The starting design is a helical minibinder modelled against a phage head-tail adaptor from Rhodococcus rhodnii.

Target: MTSWFEREVEATLHRRVVGEQRDDRGRAVTSFVDERIRVWAYYLAEIAVDLGGHVGRVRFDGTIYPATSTGVRVRDEITVPQGRFRVEHITDWDNNPLWRPGLADAKLRKVDG

Starting binder: QQKFSKEQQALIKVMAKLYKILIKLFKGKGKEDEKEIQKIAIRLFIEAKHNPDNYEVIYEILKDLKKNHDEEAFKLIEKLLSQ

Backbone model:
């Protein structure tokens, strides 16, 4: 069977898990659970996104395209061969009345350190 | 609750139209199942989002498909997705 467009890419999702316990400041204790995922594509280049209102334009270090069913959320982290990135913003392309592609895009910022 | 910009709304409308045409074309010819057709549309979506020149190629693909110039349209799809 010919497959024109099998360009899925493997990555590691560091899924953020929020515990029930709180630290001394009242903040929930968090950790990461790792999961191998496949994404449609990713692009690592400085981008500027207009988030509107008082936030204005925000710079990111790339974009990754997971399936909506993967459930990637803001503050999750993703590792690709070029490094580890934190998800800072997500556009859910299924959120429209015309077409449900099962597609999200996640804006990435490189994790320092 | 997410609100799409005008550019995002335009992209969704164009790609939804393209997807519907591809579904009709491929189902009528029995060449690909619906899952494979959706994969093509998703990858075209991503290419159109990241490159304004590729966005213009989407309109040429639509034009060719509407005129039943299927071979020309498929050549453009293949070229765009092999970059």
């Amino acid at each position: 069977m010919t497959s024109w467009f099998e360009r899925e890419v493997e990555a590691t999702l560091h899924r953020r898990v929020v515990g029930e316990q709180r630290d001394d400041r009242g903040r929930a204790v968090t950790s990461f659970v790792d999961e191998r995922i496949r994404v449609w594509a990713y692009y690592l280049a400085e981008i500027a996104v207009d988030l509107g209102g008082h936030v204005g334009r925000v710079r990111f270090d790339g974009t990754i395209y997971p399936a909506t069913s993967t459930g990637v959320r803001v503050r999750d982290e993703i590792t690709v061969p070029q490094g580890r990135f934190r998800v800072e913003h997500i556009t859910d392309w299924d959120n429209n009345p015309l077409w449900r592609p099962g597609l999200a895009d996640a804006k990435l910022r490189k994790v320092d350190g | 609750q997410q609100k799409f910009s005008k550019e995002q709304q335009a992209l969704i409308k164009v790609m939804a139209k393209l997807y519907k045409i591809l579904i009709k074309l491929f189902k009528g010819k029995g060449k690909e199942d619906e899952k494979e057709i959706q994969k093509i549309a998703i990858r075209l979506f991503i290419e159109a989002k990241h490159n304004p020149d590729n966005y213009e190629v989407i309109y040429e693909i639509l034009k060719d498909l509407k005129k039943n110039h299927d071979e020309e349209a498929f050549k453009l799809i293949e070229k765009l997705l092999s970059q």

The binder's helix 1 lies along the target's W93, L98 and W99, while helix 2 covers the target's W40, Y65 and L103. Every structure here is predicted, and every binding outcome comes from scoring those models rather than from measurement. Mutations always refer to the binder.

## Step 1: Aromatics on helix 2

I42Y/R43Y/F45Y/H50F scores far below the starting design, with no reliable placement on the target. I42 and F45 had both touched the target's L103 and nearby tryptophans, so the larger tyrosines may crowd that nonpolar patch.

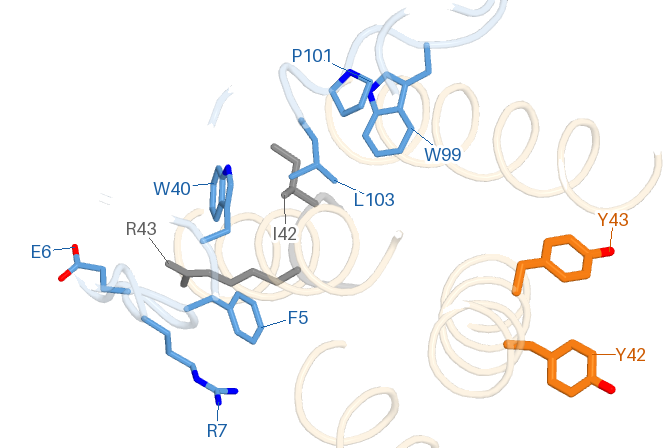
I42Y and R43Y, overlaid on the earlier pose near the target's W40 and L103, with old side chains gray, new ones orange and target residues blue. Throughout, dashed lines are the polar contacts of just the one model drawn; the text goes by what most predictions agree on, which may be fewer bonds.

## Step 2: Positions 12, 15, 26 and 45

I12R/M15L/F26I/F45Y is a much poorer predicted binder than the start, and its pose is uncertain. I12 and F45 had nestled against the target's W93, where an added charge or hydroxyl may be hard to accommodate.

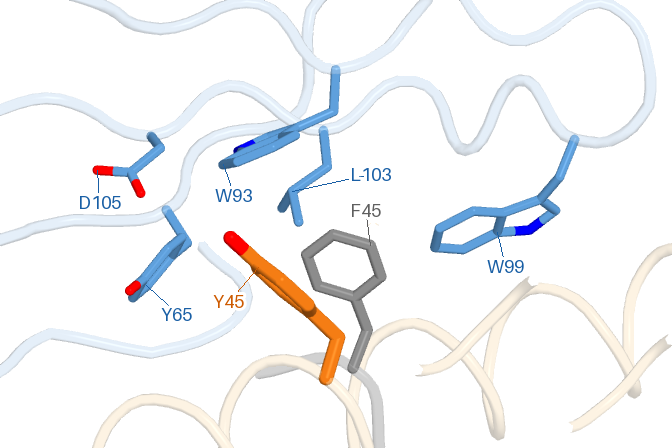
F45Y with the target's W93, W99 and L103.

## Step 3: Positions 16, 49 and 83

A16N/K49A/Q83E is predicted to destabilize the complex severely. N16 gains a hydrogen bond to the target's N96, but A49 gives up lysine's hydrogen bond to the target's Y65, salt bridge to D105 and contact with W93. Either mutation could be responsible.

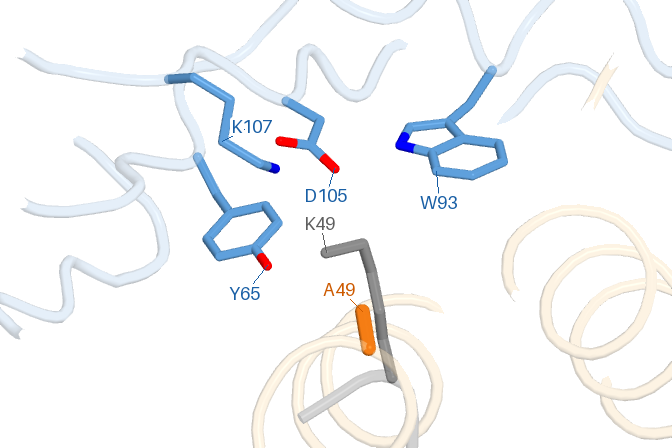
K49A with the target's Y65, W93 and D105.

## Step 4: Valine and methionines

A16V/I42M/L81M falls far below the start in score. M42 keeps isoleucine's partners, and V16 reaches the target's W99 as well as L98. The binder's K13 loses the target's L98, but the contacts hardly explain so large a drop.

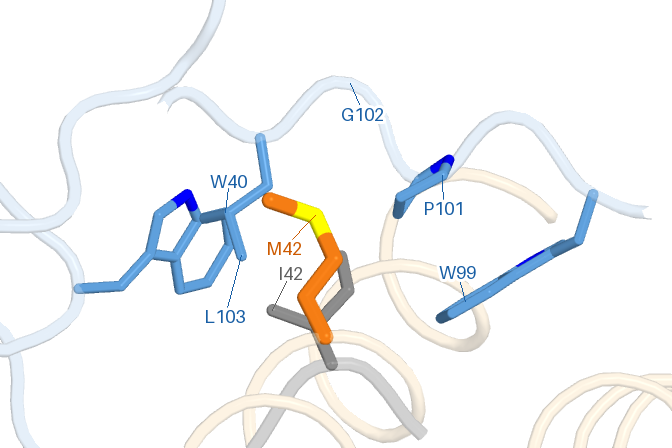
I42M with the target's W40, P101 and L103.

## Step 5: Leucines and an isoleucine

Q8L/L11I/I12L/E36L makes a much poorer predicted binder. L8 still meets the target's W93, L12 lets go of its L98, and L36 picks up its F5. The added hydrophobic contact brings no net benefit, and the cause of the loss is unclear.

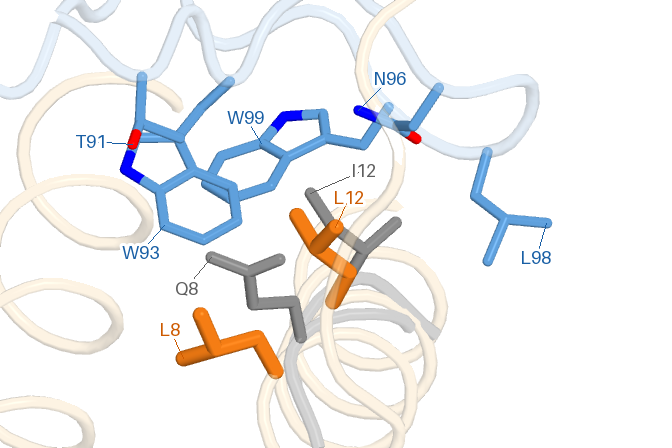
I12L and Q8L with the target's W93, N96 and L98.

## Step 6: Glycine and basic residues

With A16G/K39R/I46K/E47R, the score lands far below the start and the binder has no dependable pose. I46 had sat among the target's W40, Y43, Y65 and L103, probably an awkward place for a charge. Glycine may also loosen helix 1.

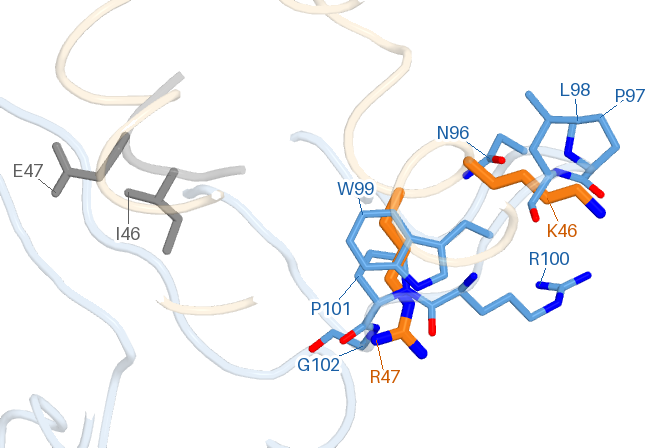
I46K and E47R overlaid on the earlier pose, with the target's loop from N96 to G102.

## Step 7: Positions 2, 8, 12 and 39

Q2N/Q8E/I12L/K39R scores about level with the start, which remains the best design so far. The binder's E8 and L12 keep the target's W93, and R39 keeps its W40. N2 loses glutamine's backbone partners and K49 loses its salt bridge to the target's D105, so neither interaction seems essential.

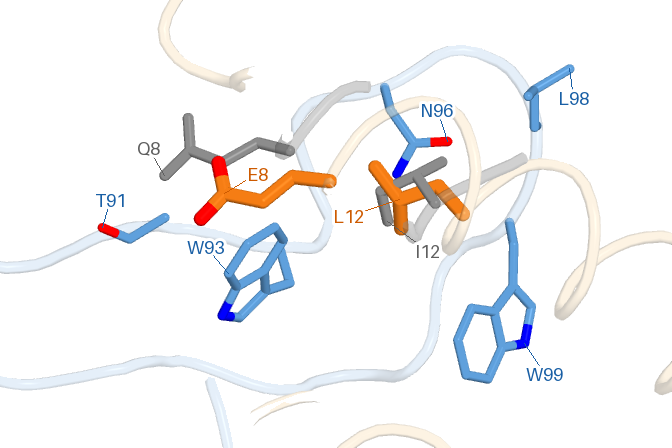
I12L and Q8E with the target's W93, N96 and L98.

## Step 8: Positions 16, 32, 42 and 45

A16S/E32D/I42L/F45H is predicted to destabilize the complex greatly, leaving its arrangement in doubt. A16 had touched the target's L98, and F45 its W93, W99 and L103. Serine and histidine plausibly suit these oily surroundings less well.

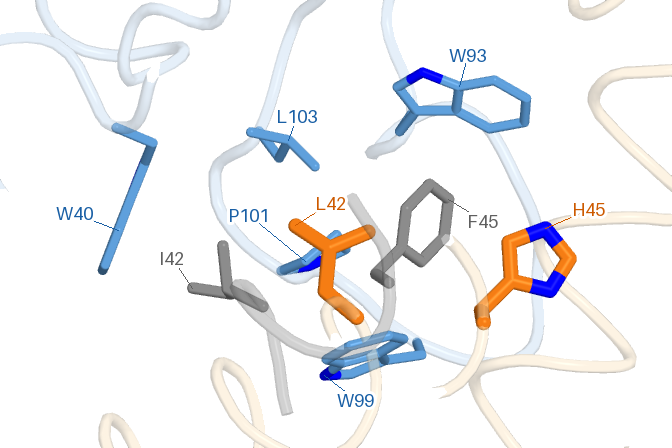
I42L and F45H overlaid on the earlier pose, near the target's W40, W93 and W99.

## Step 9: Positions 42, 43, 50 and 74

I42F/R43D/H50L/F74Y scores far below the start, with no trustworthy docking. Leucine cannot make H50's hydrogen bond to the target's Y65, and phenylalanine may overfill I42's space beside the target's W40.

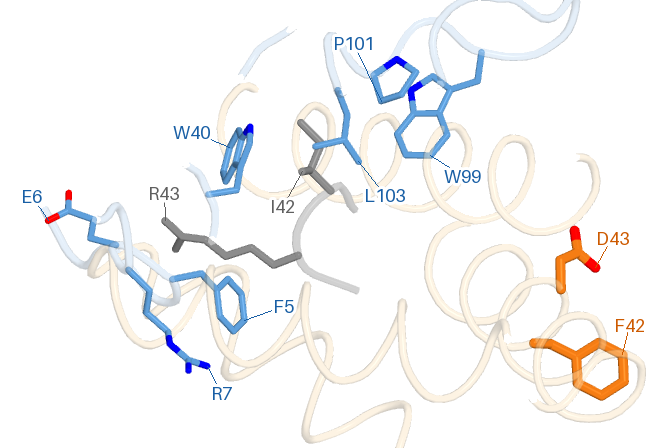
I42F and R43D overlaid on the earlier pose, near the target's R7, W40 and L103.

## Step 10: Positions 3, 39 and 43

K3Y/K39R/R43L is a better predicted binder and becomes the best design so far. R39 and L43 both retain the target's W40 and reach its E8, R39 through a salt bridge, while Y3 makes no lasting contact. The binder's E47 also pairs with the target's R7. Removing R43's positive charge near that arginine may help helix 2 settle.

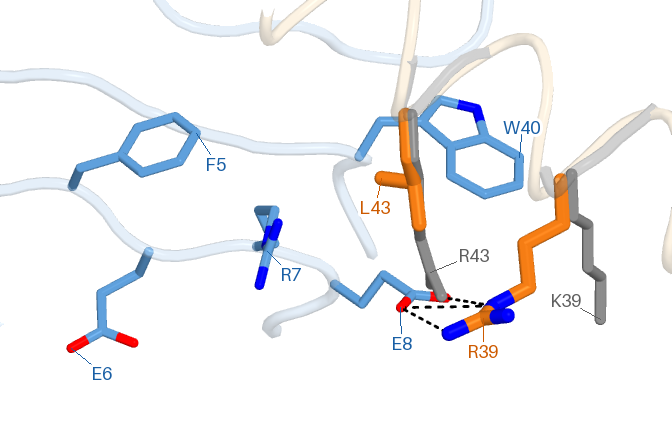
R43L and K39R with the target's R7, E8 and W40.

## Step 11: Positions 3, 12, 47 and 80

Y3N/I12L/E47K/L80I leaves predicted binding essentially unchanged, so step 10's design stays. K47 loses the salt bridge to the target's R7, and I80 loses a backbone hydrogen bond to it. These links appear dispensable, or are offset by new contacts such as I46 with the target's Y43.

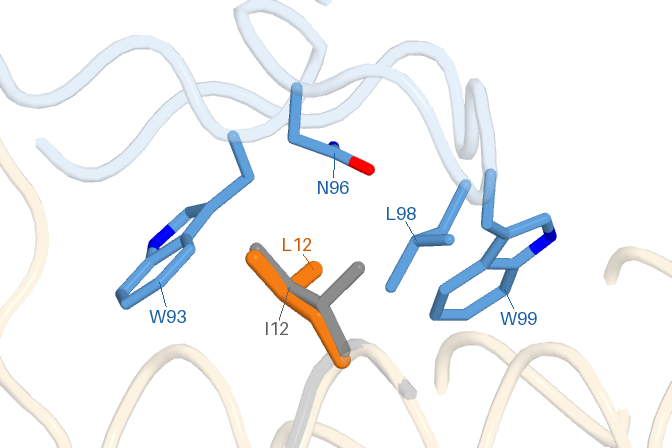
I12L with the target's W93, N96 and L98.

## Step 12: Positions 16, 39 and 42

A16Y/R39H/I42V scores far below the best design so far. H39 trades the salt bridge with the target's E8 for a hydrogen bond to its W40, and V42 keeps isoleucine's partners. Bulky Y16 reaches the target's W99 but may displace I12, which loses the target's L98.

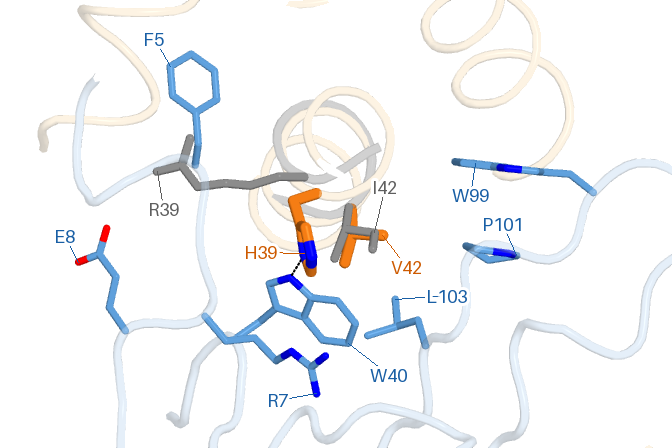
I42V and R39H with the target's E8, W40 and L103.

## Step 13: Positions 3, 8, 42 and 81

Y3A/Q8R/I42T/L81F is a far poorer predicted binder. T42 no longer reaches the target's P101, and F81 drops a backbone hydrogen bond to its R7. Small, polar threonine may fill position 42 badly, though its effect is not isolated.

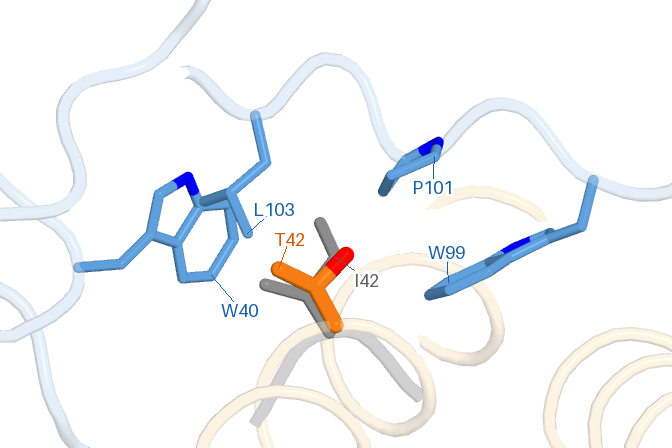
I42T with the target's W40, P101 and L103.

## Step 14: Helices 3 and 4

D64E/D70P/E78L/L80I is predicted to stabilize the complex and is carried forward. The first three positions stay clear of the target, and I80 only grazes its R7, where leucine made a backbone hydrogen bond. Contacts explain little here; the benefit may lie within the binder's fold.

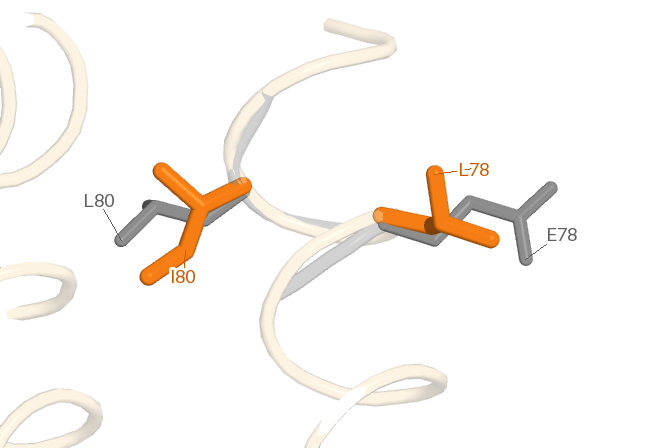
L80I and E78L, with no target residue close enough to draw.

## Step 15: Positions 3, 19, 39 and 47

Y3R/Y19R/R39K/E47S scores below step 14's design. K39 preserves the salt bridge to the target's E8, and R19 still touches its W99. However, R3 loses tyrosine's recently formed contact with the target's G52, and S47 reduces the salt bridge with its R7 to a hydrogen bond. Several small losses may add up.

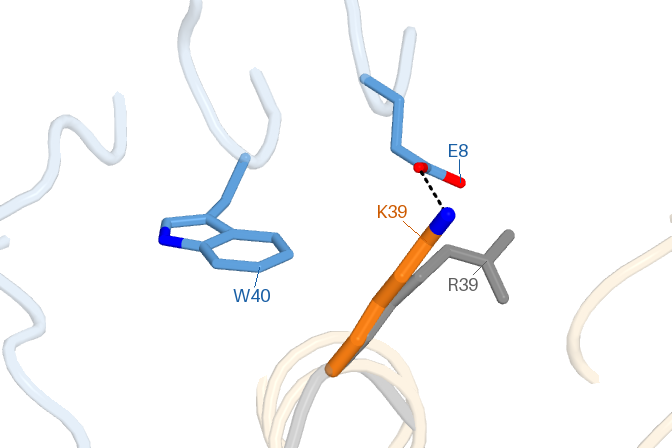
R39K with the target's E8 and W40.

## Step 16: Positions 8, 12, 19 and 43

Q8E/I12L/Y19H/L43I is a better predicted binder, making it the best design so far. L12 shifts from the target's L98 to its W99, which now also touches A16 and hydrogen-bonds to H19. I43 leaves the target's W40 but keeps its R7 and E8. Since Q8E/I12L was part of a neutral set in step 7, the gain may depend on H19, I43 or the changed background.

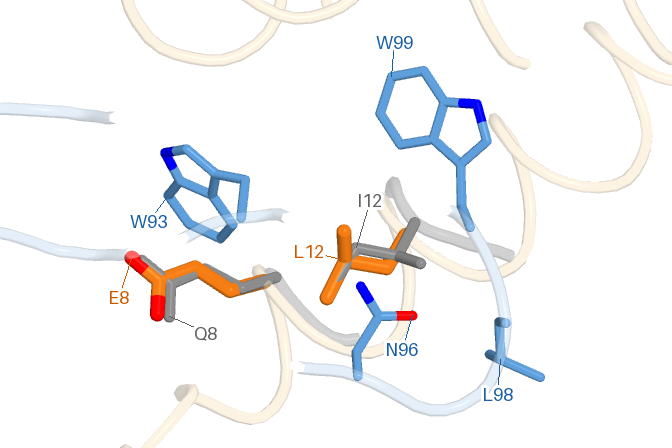
I12L and Q8E with the target's W93, L98 and W99.

## Step 17: Positions 12, 41, 43 and 82

L12F/A41V/I43K/S82T is predicted to destabilize the complex relative to step 16. F12 extends to the target's P101, and K43 forms a salt bridge with its E8. Yet H19 loses its hydrogen bond to the target's W99, perhaps because the larger F12 and V41 crowd that ring.

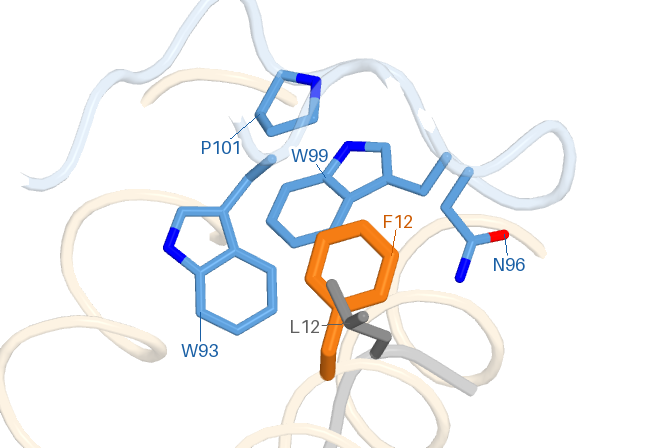
L12F with the target's W93, W99 and P101.

## Step 18: Positions 8, 16, 45 and 47

E8G/A16V/F45L/E47K scores far below the best design so far. L45 holds the target's W93 but loses its W99 and L103, G8 scarcely reaches that W93, and V16 keeps alanine's partners. K47 breaks the salt bridge to the target's R7, but step 11 tolerated that, so suspicion falls on the other three mutations.

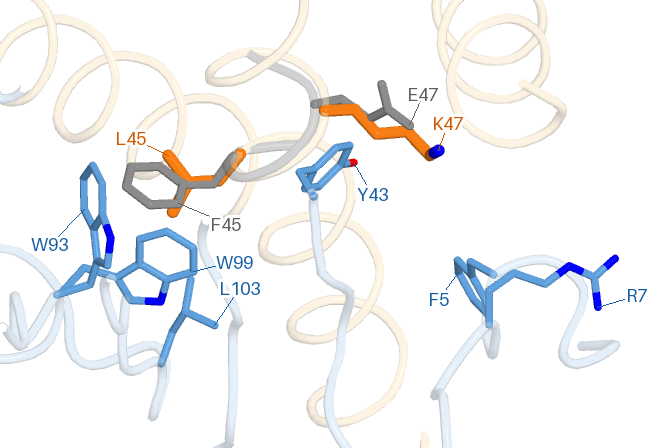
F45L and E47K with the target's R7, W93, W99 and L103.

## What the target favors

The best design overall comes from step 16. It builds on steps 10 and 14 and is a far better predicted binder than the start, with a confidently modelled interface.

Final binder: QQYFSKEEQALLKVMAKLHKILIKLFKGKGKEDEKEIQRIAIILFIEAKHNPDNYEVIYEILKELKKNHPEEAFKLILKILSQ

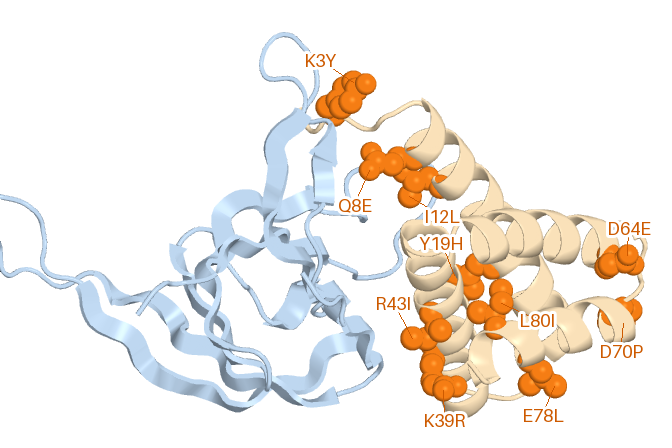
The final complex, with the target pale blue, the binder pale orange and side chains that differ from the start as orange spheres.

The predictions favor a closely fitted hydrophobic center: the binder's I42, F45 and I46 against the target's W40, W93, W99 and L103, with little A16 beside its L98. Every variant that altered one of these four binder positions scored far lower, although always with other mutations present.

Around that center, the models favor leucine or isoleucine at binder position 12 against the target's W93, and an aliphatic side chain at 43 near its R7 and E8. The polar rim suits R39 paired with the target's E8, H19 bonded to its W99, and H50 bonded to its Y65. The binder's E47 and K49 salt bridges look more negotiable.

The changes to avoid, on these predictions, are charged or polar groups in the center, a smaller ring or no ring at position 45, and extra bulk at 16 or 42, even when it adds contacts.